Study questions on a minibinder for a SnoaL-like domain-containing protein

The most distinctive residue at this site is a phenylalanine near the end of the target chain, an exposed aromatic ring that the binder must cover. The target is a SnoaL-like domain-containing protein from an Actinomycetes bacterium, and the binder is an 81-residue minibinder. The structures and binding outcomes below are all computed by prediction; none has been measured.

Target sequence: MTAEFSAVEAARECLDMIQAFDIAGAAGRFAPEGVLELPMRPEPLPRQLRGADIEKFMRLLPKLFARLDFVERRYHQSTTPTSAVVEYRGDAVTHTGKPYLNTYIGVFEFDDQGRVLLWREYFDPLVLQQTFAD
Starting binder sequence: SEEERRILEKLRKLIDIEEDDYFGYFMAFGIFKNFSPKNIKEILGFDDEEVKRFKEIAKEFMEAAKRGEGEEFFRRLRRRA

The two are predicted to dock like this:
């Protein structure tokens, strides 16, 4: 970790990559032992994704959404220099034209090389489920 | 069956996974299980009969996984397809 590392900037870059559907870029930010955690996912879907499973999951996003924007972002730097929290909203549209509006909190932890050790994403799973249920 | 083979092939191509990728298939069945038929047809390219069969398989798969039998269920599905 250099003195110039910013956990807030690293988290922003991760969100920007997903928003741009740069899936390889976003998945590539993870350390080999890094975890994408989705605590709100309904059973029995996995709530912790590791290794190649992270990219497999992320590649579904452009198949589900024609556009996915992360708006109203509020970044919070932790007292731990390598950690940040982001509050944001999802503003998306499906390929059938259905709007998807959700609220997120992302907790990010980075290793000493600036790679993602943890990306824990909280969201409303009922909103997501309803978007594709009708 | 032939229908099950088509379903597995379409899922595999959608998410770009290998034929033996348990996690990939489990995730696909689990995620798409509660999608409406309209969304399943649009996203997965299924016809009406494939949607019906897909939802039956997804229900069985999720139930097996809750019992700790998800990998065995997947192996049987691959063999019979």
């Amino acid at each position: 970790m250099t003195a110039e590392f910013s956990a807030v900037e690293a988290a922003r870059e991760c969100l920007d990559m997903i928003q741009a559907f740069d899936i390889a870029g976003a998945a590539g930010r993870f350390a080999p032992e890094g975890v994408l955690e989705l605590p709100m996912r309904p059973e029995p879907l996995p709530r912790q994704l590791r290794g190649a499973d992270i990219e497999k999951f992320m590649r579904l996003l452009p198949k589900l959404f024609a556009r996915l924007d992360f708006v109203e972002r509020r970044y919070h730097q932790s007292t731990t220099p390598t950690s940040a929290v982001v509050e944001y909203r999802g503003d998306a549209v499906t390929h059938t034209g259905k709007p998807y509006l959700n609220t997120y909190i992302g907790v990010f932890e980075f290793d000493d090389q600036g790679r993602v050790l943890l990306w824990r994403e909280y969201f409303d799973p009922l909103v997501l489920q309803q978007t594709f249920a009708d | 069956s032939e229908e099950e083979r088509r379903i597995l092939e379409k899922l595999r191509k959608l998410i770009d996974i290998e034929e033996d990728d348990y996690f990939g298939y489990f995730m696909a069945f689990g995620i798409f299980k509660n999608f409406s038929p309209k969304n399943i047809k649009e996203i997965l390219g299924f016809d009406d009969e494939e949607v019906k069969r897909f939802k039956e398989i997804a229900k069985e798969f999720m139930e097996a996984a809750k019992r700790g039998e998800g990998e065995e269920f997947f192996r049987r599905l691959r063999r019979r397809a």

That phenylalanine is the target's Phe132. In the starting model the binder's Phe35, Asn39 and Ile43 lie against it, and the backbone of the binder's Ser36 hydrogen-bonds to its backbone. Nearby, the target offers a greasy helix face (Phe57, Leu60, Leu64), a proline-rich loop (Pro44, Leu45, Pro46) and several positive charges, among them Lys56, which forms a salt bridge with the binder's Asp21. Each step edits the working design, and its edits are carried forward only if binding is predicted to improve.

Step 1. What happens to the starting design with G30W in helix 2 plus F35W in the loop after it?
Prediction: the edited binder is predicted to bind much more weakly, so the working design stays as it was. Before the edits, Gly30 only grazes the target's Leu45, while Phe35 lies against Leu64 and Phe132. Afterwards the model finds no placement it trusts, so the new contacts cannot be read. Tryptophan is larger than either original residue, and crowding is a possible reason, but the two edits are not separated.

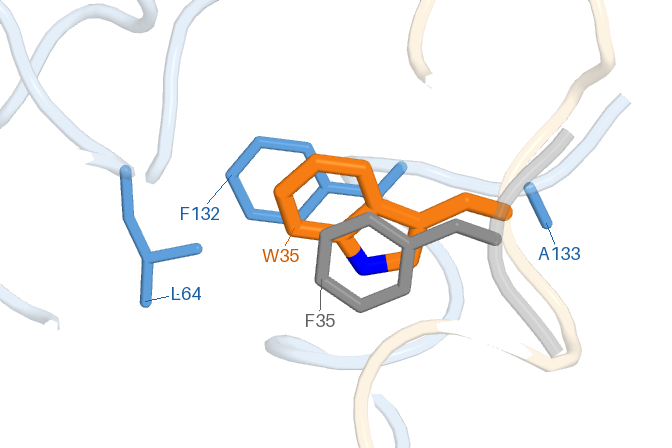
Close-up of F35W, with the old side chain gray, the new one orange, and the target's Leu64, Phe132 and Ala133 blue. In every panel, a dashed line is a polar contact in that particular model; a bond that most other predictions lack is treated as absent in the text.

Step 2. How does the working design respond to M27H + I31Q, both in helix 2, plus F35N in the loop?
Prediction: binding is predicted to be impaired badly, and the edits are dropped. Met27 had touched the target's Lys56, Phe57 and Leu60; His27 keeps only Phe57, though it gains contact and a hydrogen bond with Arg41. Gln31 now rests on Leu60 and Leu64, which Ile31 did not firmly do. Asn35 still meets Phe132 but loses Leu64. A likely reason is that polar side chains suit this greasy surface poorly, even where contacts persist.

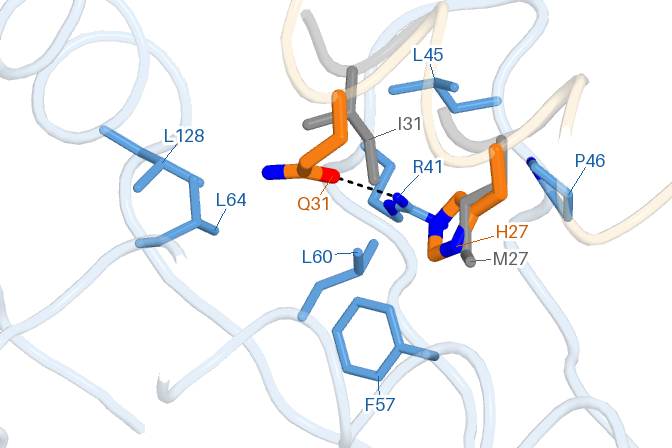
Close-up of M27H and I31Q, with the target's Arg41, Leu45, Pro46, Phe57, Leu60, Leu64 and Leu128.

Step 3. What if two phenylalanines shrink together, F32S at the end of helix 2 plus F35L in the loop?
Prediction: this pair is predicted to bind much more weakly than the working design, which is kept. Phe32 and Phe35 had both pressed on the target's Leu64. Ser32 has no steady contact, and Leu35 reaches only Phe132, so neither position still covers Leu64. The loss of greasy, aromatic bulk probably matters, though the test cannot say which position costs more.

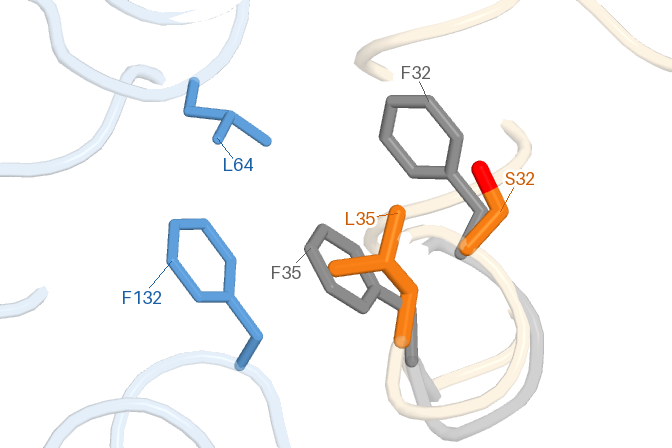
Close-up of F35L and F32S, with the target's Leu64 and Phe132.

Step 4. What does L14Q in helix 1 do, combined with G30V in helix 2 and N39Y in helix 3?
Prediction: a large loss is expected; the trio is predicted to bind much more weakly and is not carried forward. Leu14's packing against the target's Lys63 gives way to a hydrogen bond from the backbone of Gln14. Val30 gains contact with Pro44 and Leu45. Tyr39 touches Thr96 and Phe132, but the hydrogen bond from Asn39's side chain to the backbone of Phe132 is gone. Contacts from the binder's Ile17, Phe26 and Ile43 also lapse. The new contacts evidently do not compensate, but no single edit can be blamed.

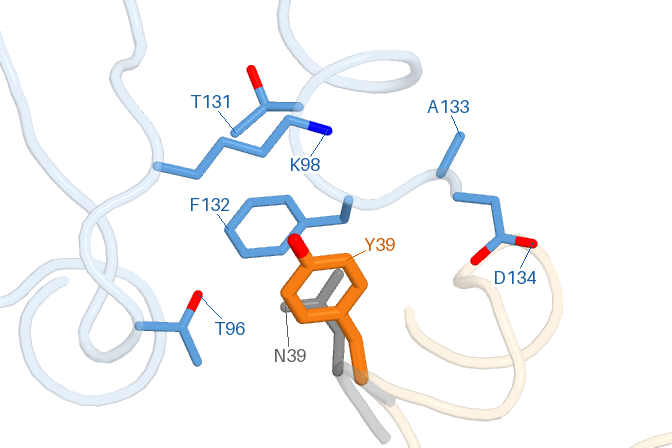
Close-up of N39Y, with the target's Thr96, Lys98, Thr131, Phe132, Ala133 and Asp134.

Step 5. Do two loop edits, I17M + N34A, change the outcome?
Prediction: the result is predicted to bind about as tightly as the working design, which therefore stays unchanged. Ile17 had touched the target's Lys56, and Met17 has no steady contact. Residue 34 grazes Phe132 and Ala133 both before and after. Meanwhile the binder's Leu14 and Phe32 each gain contact with the target's Leu60, which may offset the loss at position 17.

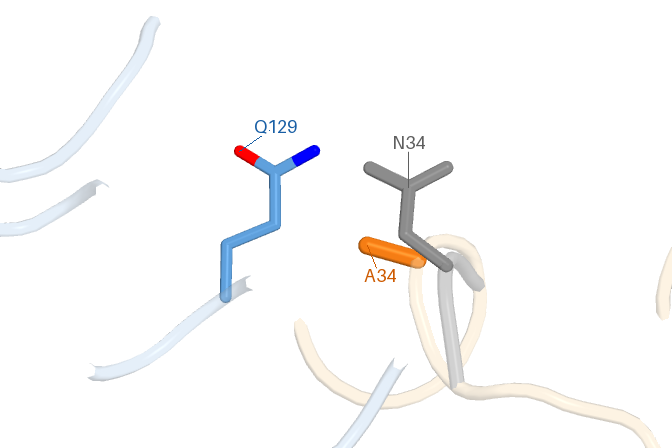
Close-up of N34A, with the target's Gln129.

Step 6. Can phenylalanine stand in at two greasy positions, M27F in helix 2 plus I43F in helix 3?
Prediction: no real change in binding is predicted, and the edits are not kept. Phe27 holds on to the target's Phe57 and Leu60, trading Lys56 for Arg41. Phe43 spreads from Phe132 alone to Leu64, Thr96 and Phe132, while the binder's Asn39 loses its packing on Phe132. One greasy side chain replaces another in each case, which plausibly explains the near tie.

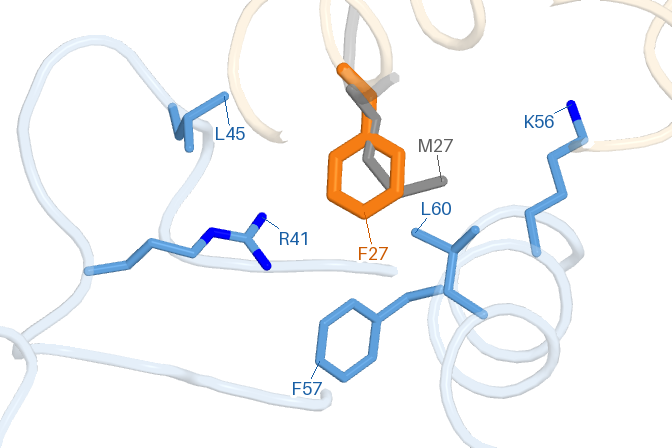
Close-up of M27F, with the target's Arg41, Leu45, Lys56, Phe57 and Leu60.

Step 7. What follows from N39D in helix 3 plus K66L in helix 4?
Prediction: this pair is predicted to bind more tightly, and both edits enter the working design. Asn39 had hydrogen-bonded to the backbone of the target's Phe132. Asp39 instead hydrogen-bonds to Thr96 and forms a salt bridge with Lys98, while still touching Phe132. Leu66 rests on Pro44, as Lys66 did. The negative charge facing Lys98 is the likeliest source of the gain, though a greasy residue beside Pro44 may contribute.

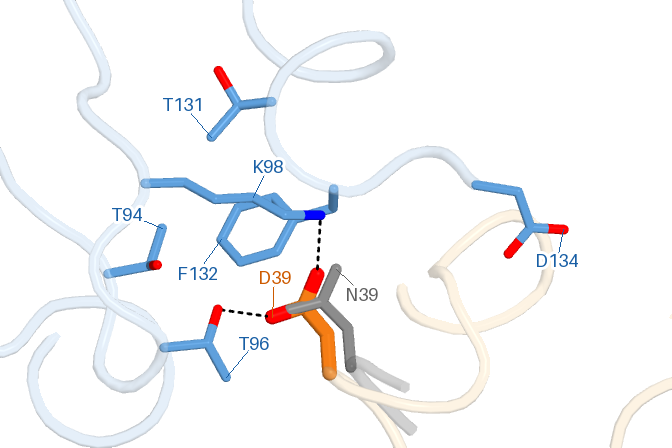
Close-up of N39D, with the target's Thr94, Thr96, Lys98, Thr131, Phe132 and Asp134.

Step 8. Starting from that updated design, what do G24A + I31T in helix 2 do alongside E42H in helix 3?
Prediction: the trio is predicted to impair binding, and the working design stands. Residue 24 has no steady target contact either way. Ile31 had rested on the target's Phe57, whereas Thr31 only brushes Arg41, Leu45 and Leu60. His42 touches the same His95 and Thr96 as Glu42 did, but gives up a negative charge. Either change could contribute, and the contacts do not decide between them.

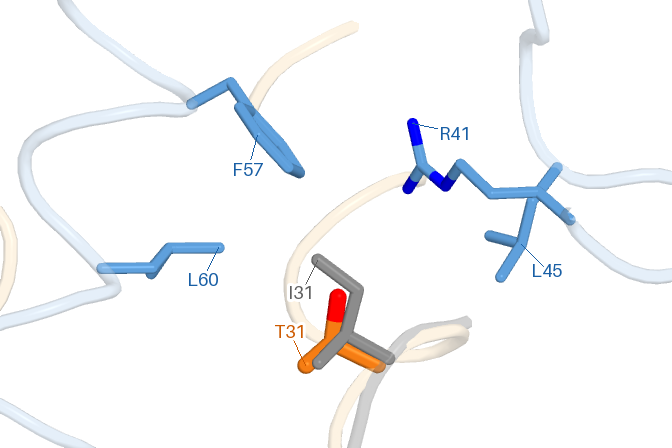
Close-up of I31T, with the target's Arg41, Leu45, Phe57 and Leu60.

Step 9. What if I31T is paired with N34D in the loop instead?
Prediction: binding is predicted to improve, so Thr31 and Asp34 join the working design. Here Thr31 settles on the target's Leu60 in place of Phe57. Asp34 grazes Phe132 and Ala133 just as Asn34 did. Elsewhere, the binder's Asp16 gains a backbone hydrogen bond to Arg59, and Asp21 and Phe23 both gain contact with Lys56. Thr31 is evidently tolerable in this company, but the contacts do not show which edit brings the benefit.

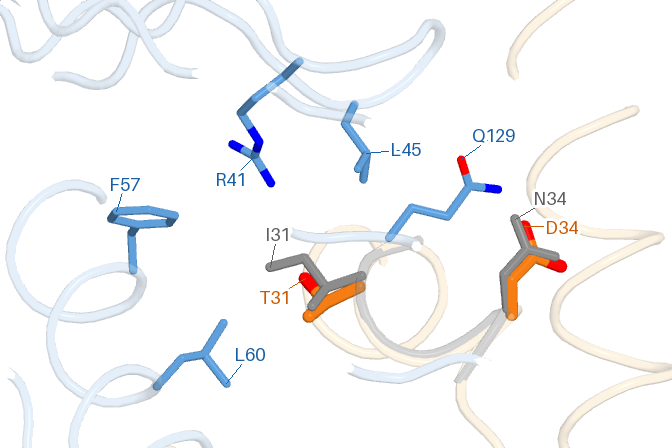
Close-up of I31T and N34D, with the target's Arg41, Leu45, Phe57, Leu60 and Gln129.

Step 10. How much does trimming helix 2 matter, with F23V + F26L, plus R79E in helix 5?
Prediction: the edited design is predicted to bind about equally well, so nothing is carried forward. Phe23 had covered the target's Pro46, Leu49, Asp53 and Lys56; Val23 keeps only Asp53. Leu26 holds Pro46 but loses Pro44. Residue 79 has no steady contact in either version. The binder's Met27 moves onto Pro46 and Leu49, which may make up for what the smaller Val23 gives up.

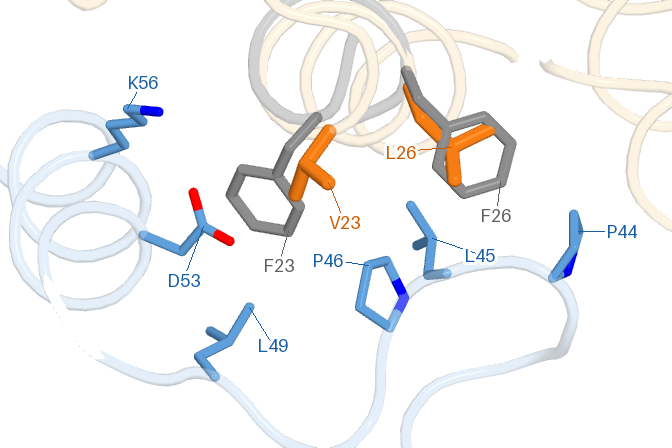
Close-up of F23V and F26L, with the target's Pro44, Leu45, Pro46, Leu49, Asp53 and Lys56.

Step 11. What happens with F35D in the loop, I43E in helix 3 and A65I in helix 4?
Prediction: the three edits together are predicted to bind much more weakly, and the working design is retained. The binder also takes up a different pose. Phe35 had covered the target's Leu64 and Phe132, while Asp35 touches Thr96. Ile43 had brushed Lys63 and Leu64, and Glu43 has no steady contact. Residue 65 shifts from Pro44 to Gln129. Placing charge where greasy side chains had been is a plausible cause, though the edits remain entangled.

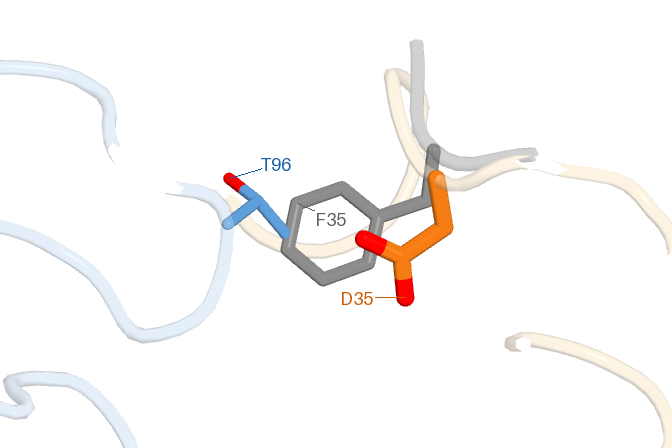
Close-up of F35D, with the old binder laid onto the new pose, and the target's Thr96.

Step 12. What if F23V returns, this time with E42H?
Prediction: weaker binding is predicted, and the working design does not change. Val23 again keeps only the target's Asp53, losing Pro46, Leu49 and Lys56. His42 still touches His95 and Thr96. The binder's Met27 loses Leu60, and this time it does not pick up Pro46 and Leu49. That uncompensated loss of greasy contact may explain the result, though the lost charge at position 42 could also play a part.

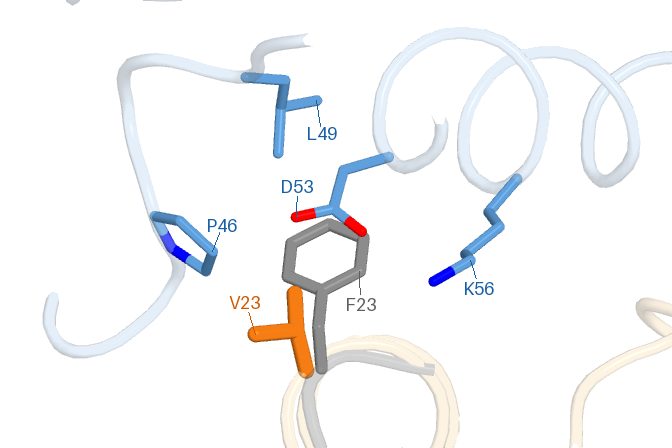
Close-up of F23V, with the target's Pro46, Leu49, Asp53 and Lys56.

Step 13. Does more bulk help in P37L, in helix 3, plus L66F, in helix 4?
Prediction: the pair is predicted to bind much more weakly, so Pro37 and Leu66 remain. Residue 37 merely grazes the target's Asp134 before and after. Leu66 had sat firmly on Pro44, whereas Phe66 only brushes Glu43 and Pro44. The binder's Asp21 and Phe23 also lose their packing on Lys56. The larger ring may fit poorly beside Pro44, but these contacts do not fully explain so large a drop.

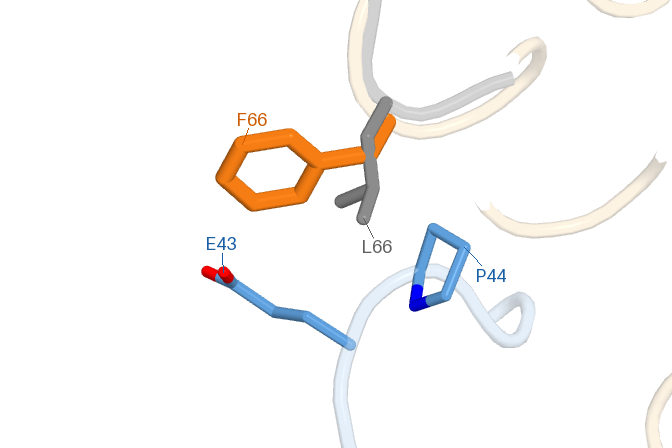
Close-up of L66F, with the target's Glu43 and Pro44.

Step 14. What do R12E in helix 1 and A28L + F32L in helix 2 do together?
Prediction: the trio is predicted to bind more tightly, and all three edits are carried forward. Residue 12 has no steady target contact in either form. Ala28 had none, but Leu28 now rests on the target's Leu60. Phe32 had covered Leu60 and Leu64, while Leu32 only grazes Leu64. The greasy contact with Leu60 seems to pass from position 32 to position 28, which may help, though the individual contributions are unknown.

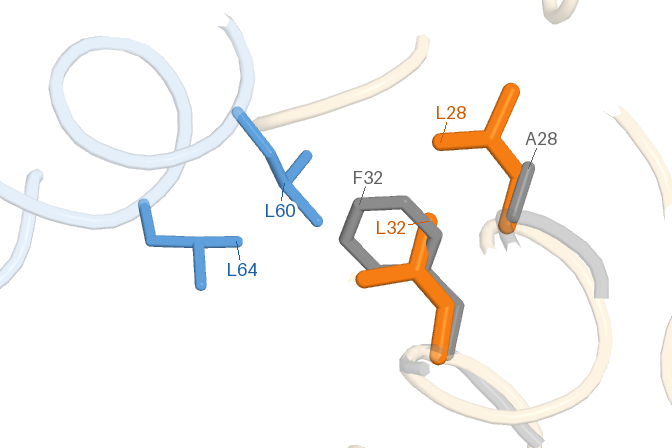
Close-up of F32L and A28L, with the target's Leu60 and Leu64.

Step 15. How does the new working design take F23H in helix 2 plus D39L in helix 3?
Prediction: both edits are rejected, because together they are predicted to impair binding. His23 only brushes the target's Asp53, where Phe23 had also covered Pro46, Leu49 and Lys56. Leu39 still touches Thr96 and Phe132 but cannot keep Asp39's hydrogen bond to Thr96 or its salt bridge with Lys98. Losing the charge pair and the greasy contacts probably both hurt, in unknown proportion.

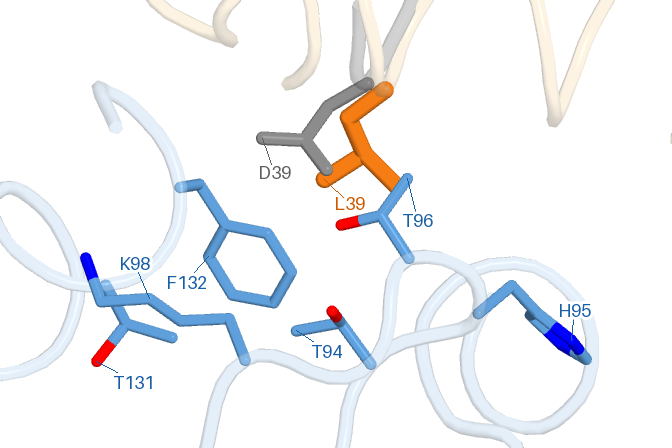
Close-up of D39L, with the target's Thr94, His95, Thr96, Lys98, Thr131 and Phe132.

Step 16. What about L14G in helix 1 plus F23Y in helix 2?
Prediction: the double edit is predicted to bind more weakly and is left out. Tyr23 keeps all four of Phe23's target contacts: Pro46, Leu49, Asp53 and Lys56. Gly14, lacking a side chain, only grazes Lys63, where Leu14 had packed. The binder's Leu28 also loses Leu60, although Met27 gains it. The contacts point more toward position 14 than 23, but this is an inference, not an isolated test.

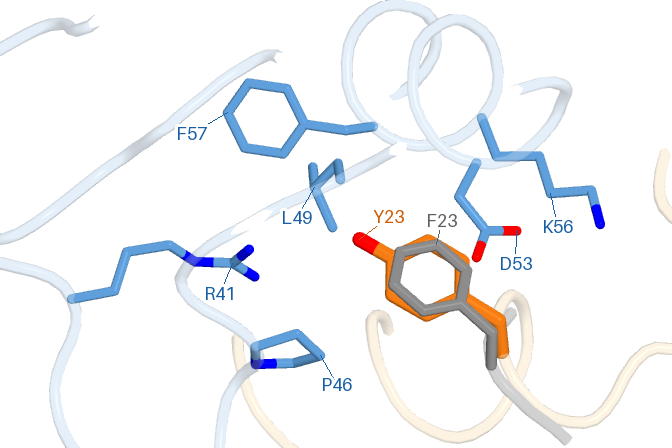
Close-up of F23Y, with the target's Arg41, Pro46, Leu49, Asp53, Lys56 and Phe57.

Step 17. Can two conservative loop edits, I17V + F35Y, be absorbed?
Prediction: they are predicted to bind more weakly, and the working design is unchanged. The smaller Val17 loses Ile17's contact with the target's Lys56. Tyr35 stays on Phe132 but gives up Leu64. Tyrosine keeps the aromatic ring yet adds a polar group, which may suit this greasy spot less well; the loss at position 17 may also count.

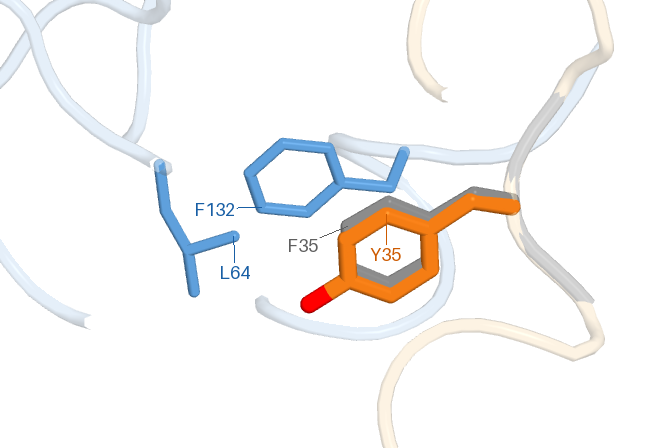
Close-up of F35Y, with the target's Leu64 and Phe132.

The best design is therefore the one reached at step 14. It carries R12E + A28L + I31T + F32L + N34D + N39D + K66L and is predicted to bind much more tightly than the starting design.

Final binder sequence: SEEERRILEKLEKLIDIEEDDYFGYFMLFGTLKDFSPKDIKEILGFDDEEVKRFKEIAKEFMEAALRGEGEEFFRRLRRRA

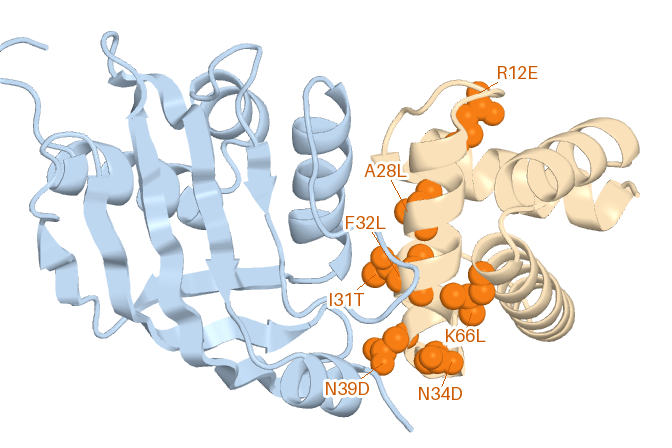
The whole final complex, with the target pale blue, the binder pale orange, and side chains that differ from the start shown as orange spheres.

What this target wants from a binder

The predictions favor a greasy, aromatic residue at binder position 35, covering the target's Leu64 and Phe132. Tryptophan, asparagine, leucine, aspartate and tyrosine there all appear in weaker designs, though always beside other edits. At position 39 they favor aspartate, which can pair with Lys98 and hydrogen-bond to Thr96; tyrosine and leucine there belong to losing combinations.

Position 23 favors a large aromatic residue over Pro46, Leu49 and Lys56. Valine there gives one near tie and one loss, and histidine appears in a loss. Leucine suits position 14 beside Lys63, and also position 66 beside Pro44, where phenylalanine appears in a much weaker design. Around Leu60, leucine at 28 and threonine at 31 both belong to the best design, although threonine also appears in one weaker combination. Position 27 seems to accept methionine or phenylalanine, while histidine appears in a large loss.

Glutamate at position 42 looks worth keeping, since histidine occurs in two weaker designs, never alone. Asp21, facing Lys56, and Ser36, whose backbone bonds to that of Phe132, were never edited, so their value is inferred from contacts only. Above all, the predictions advise against placing polar or charged side chains on the greasy patch, and against assuming that extra bulk will fit.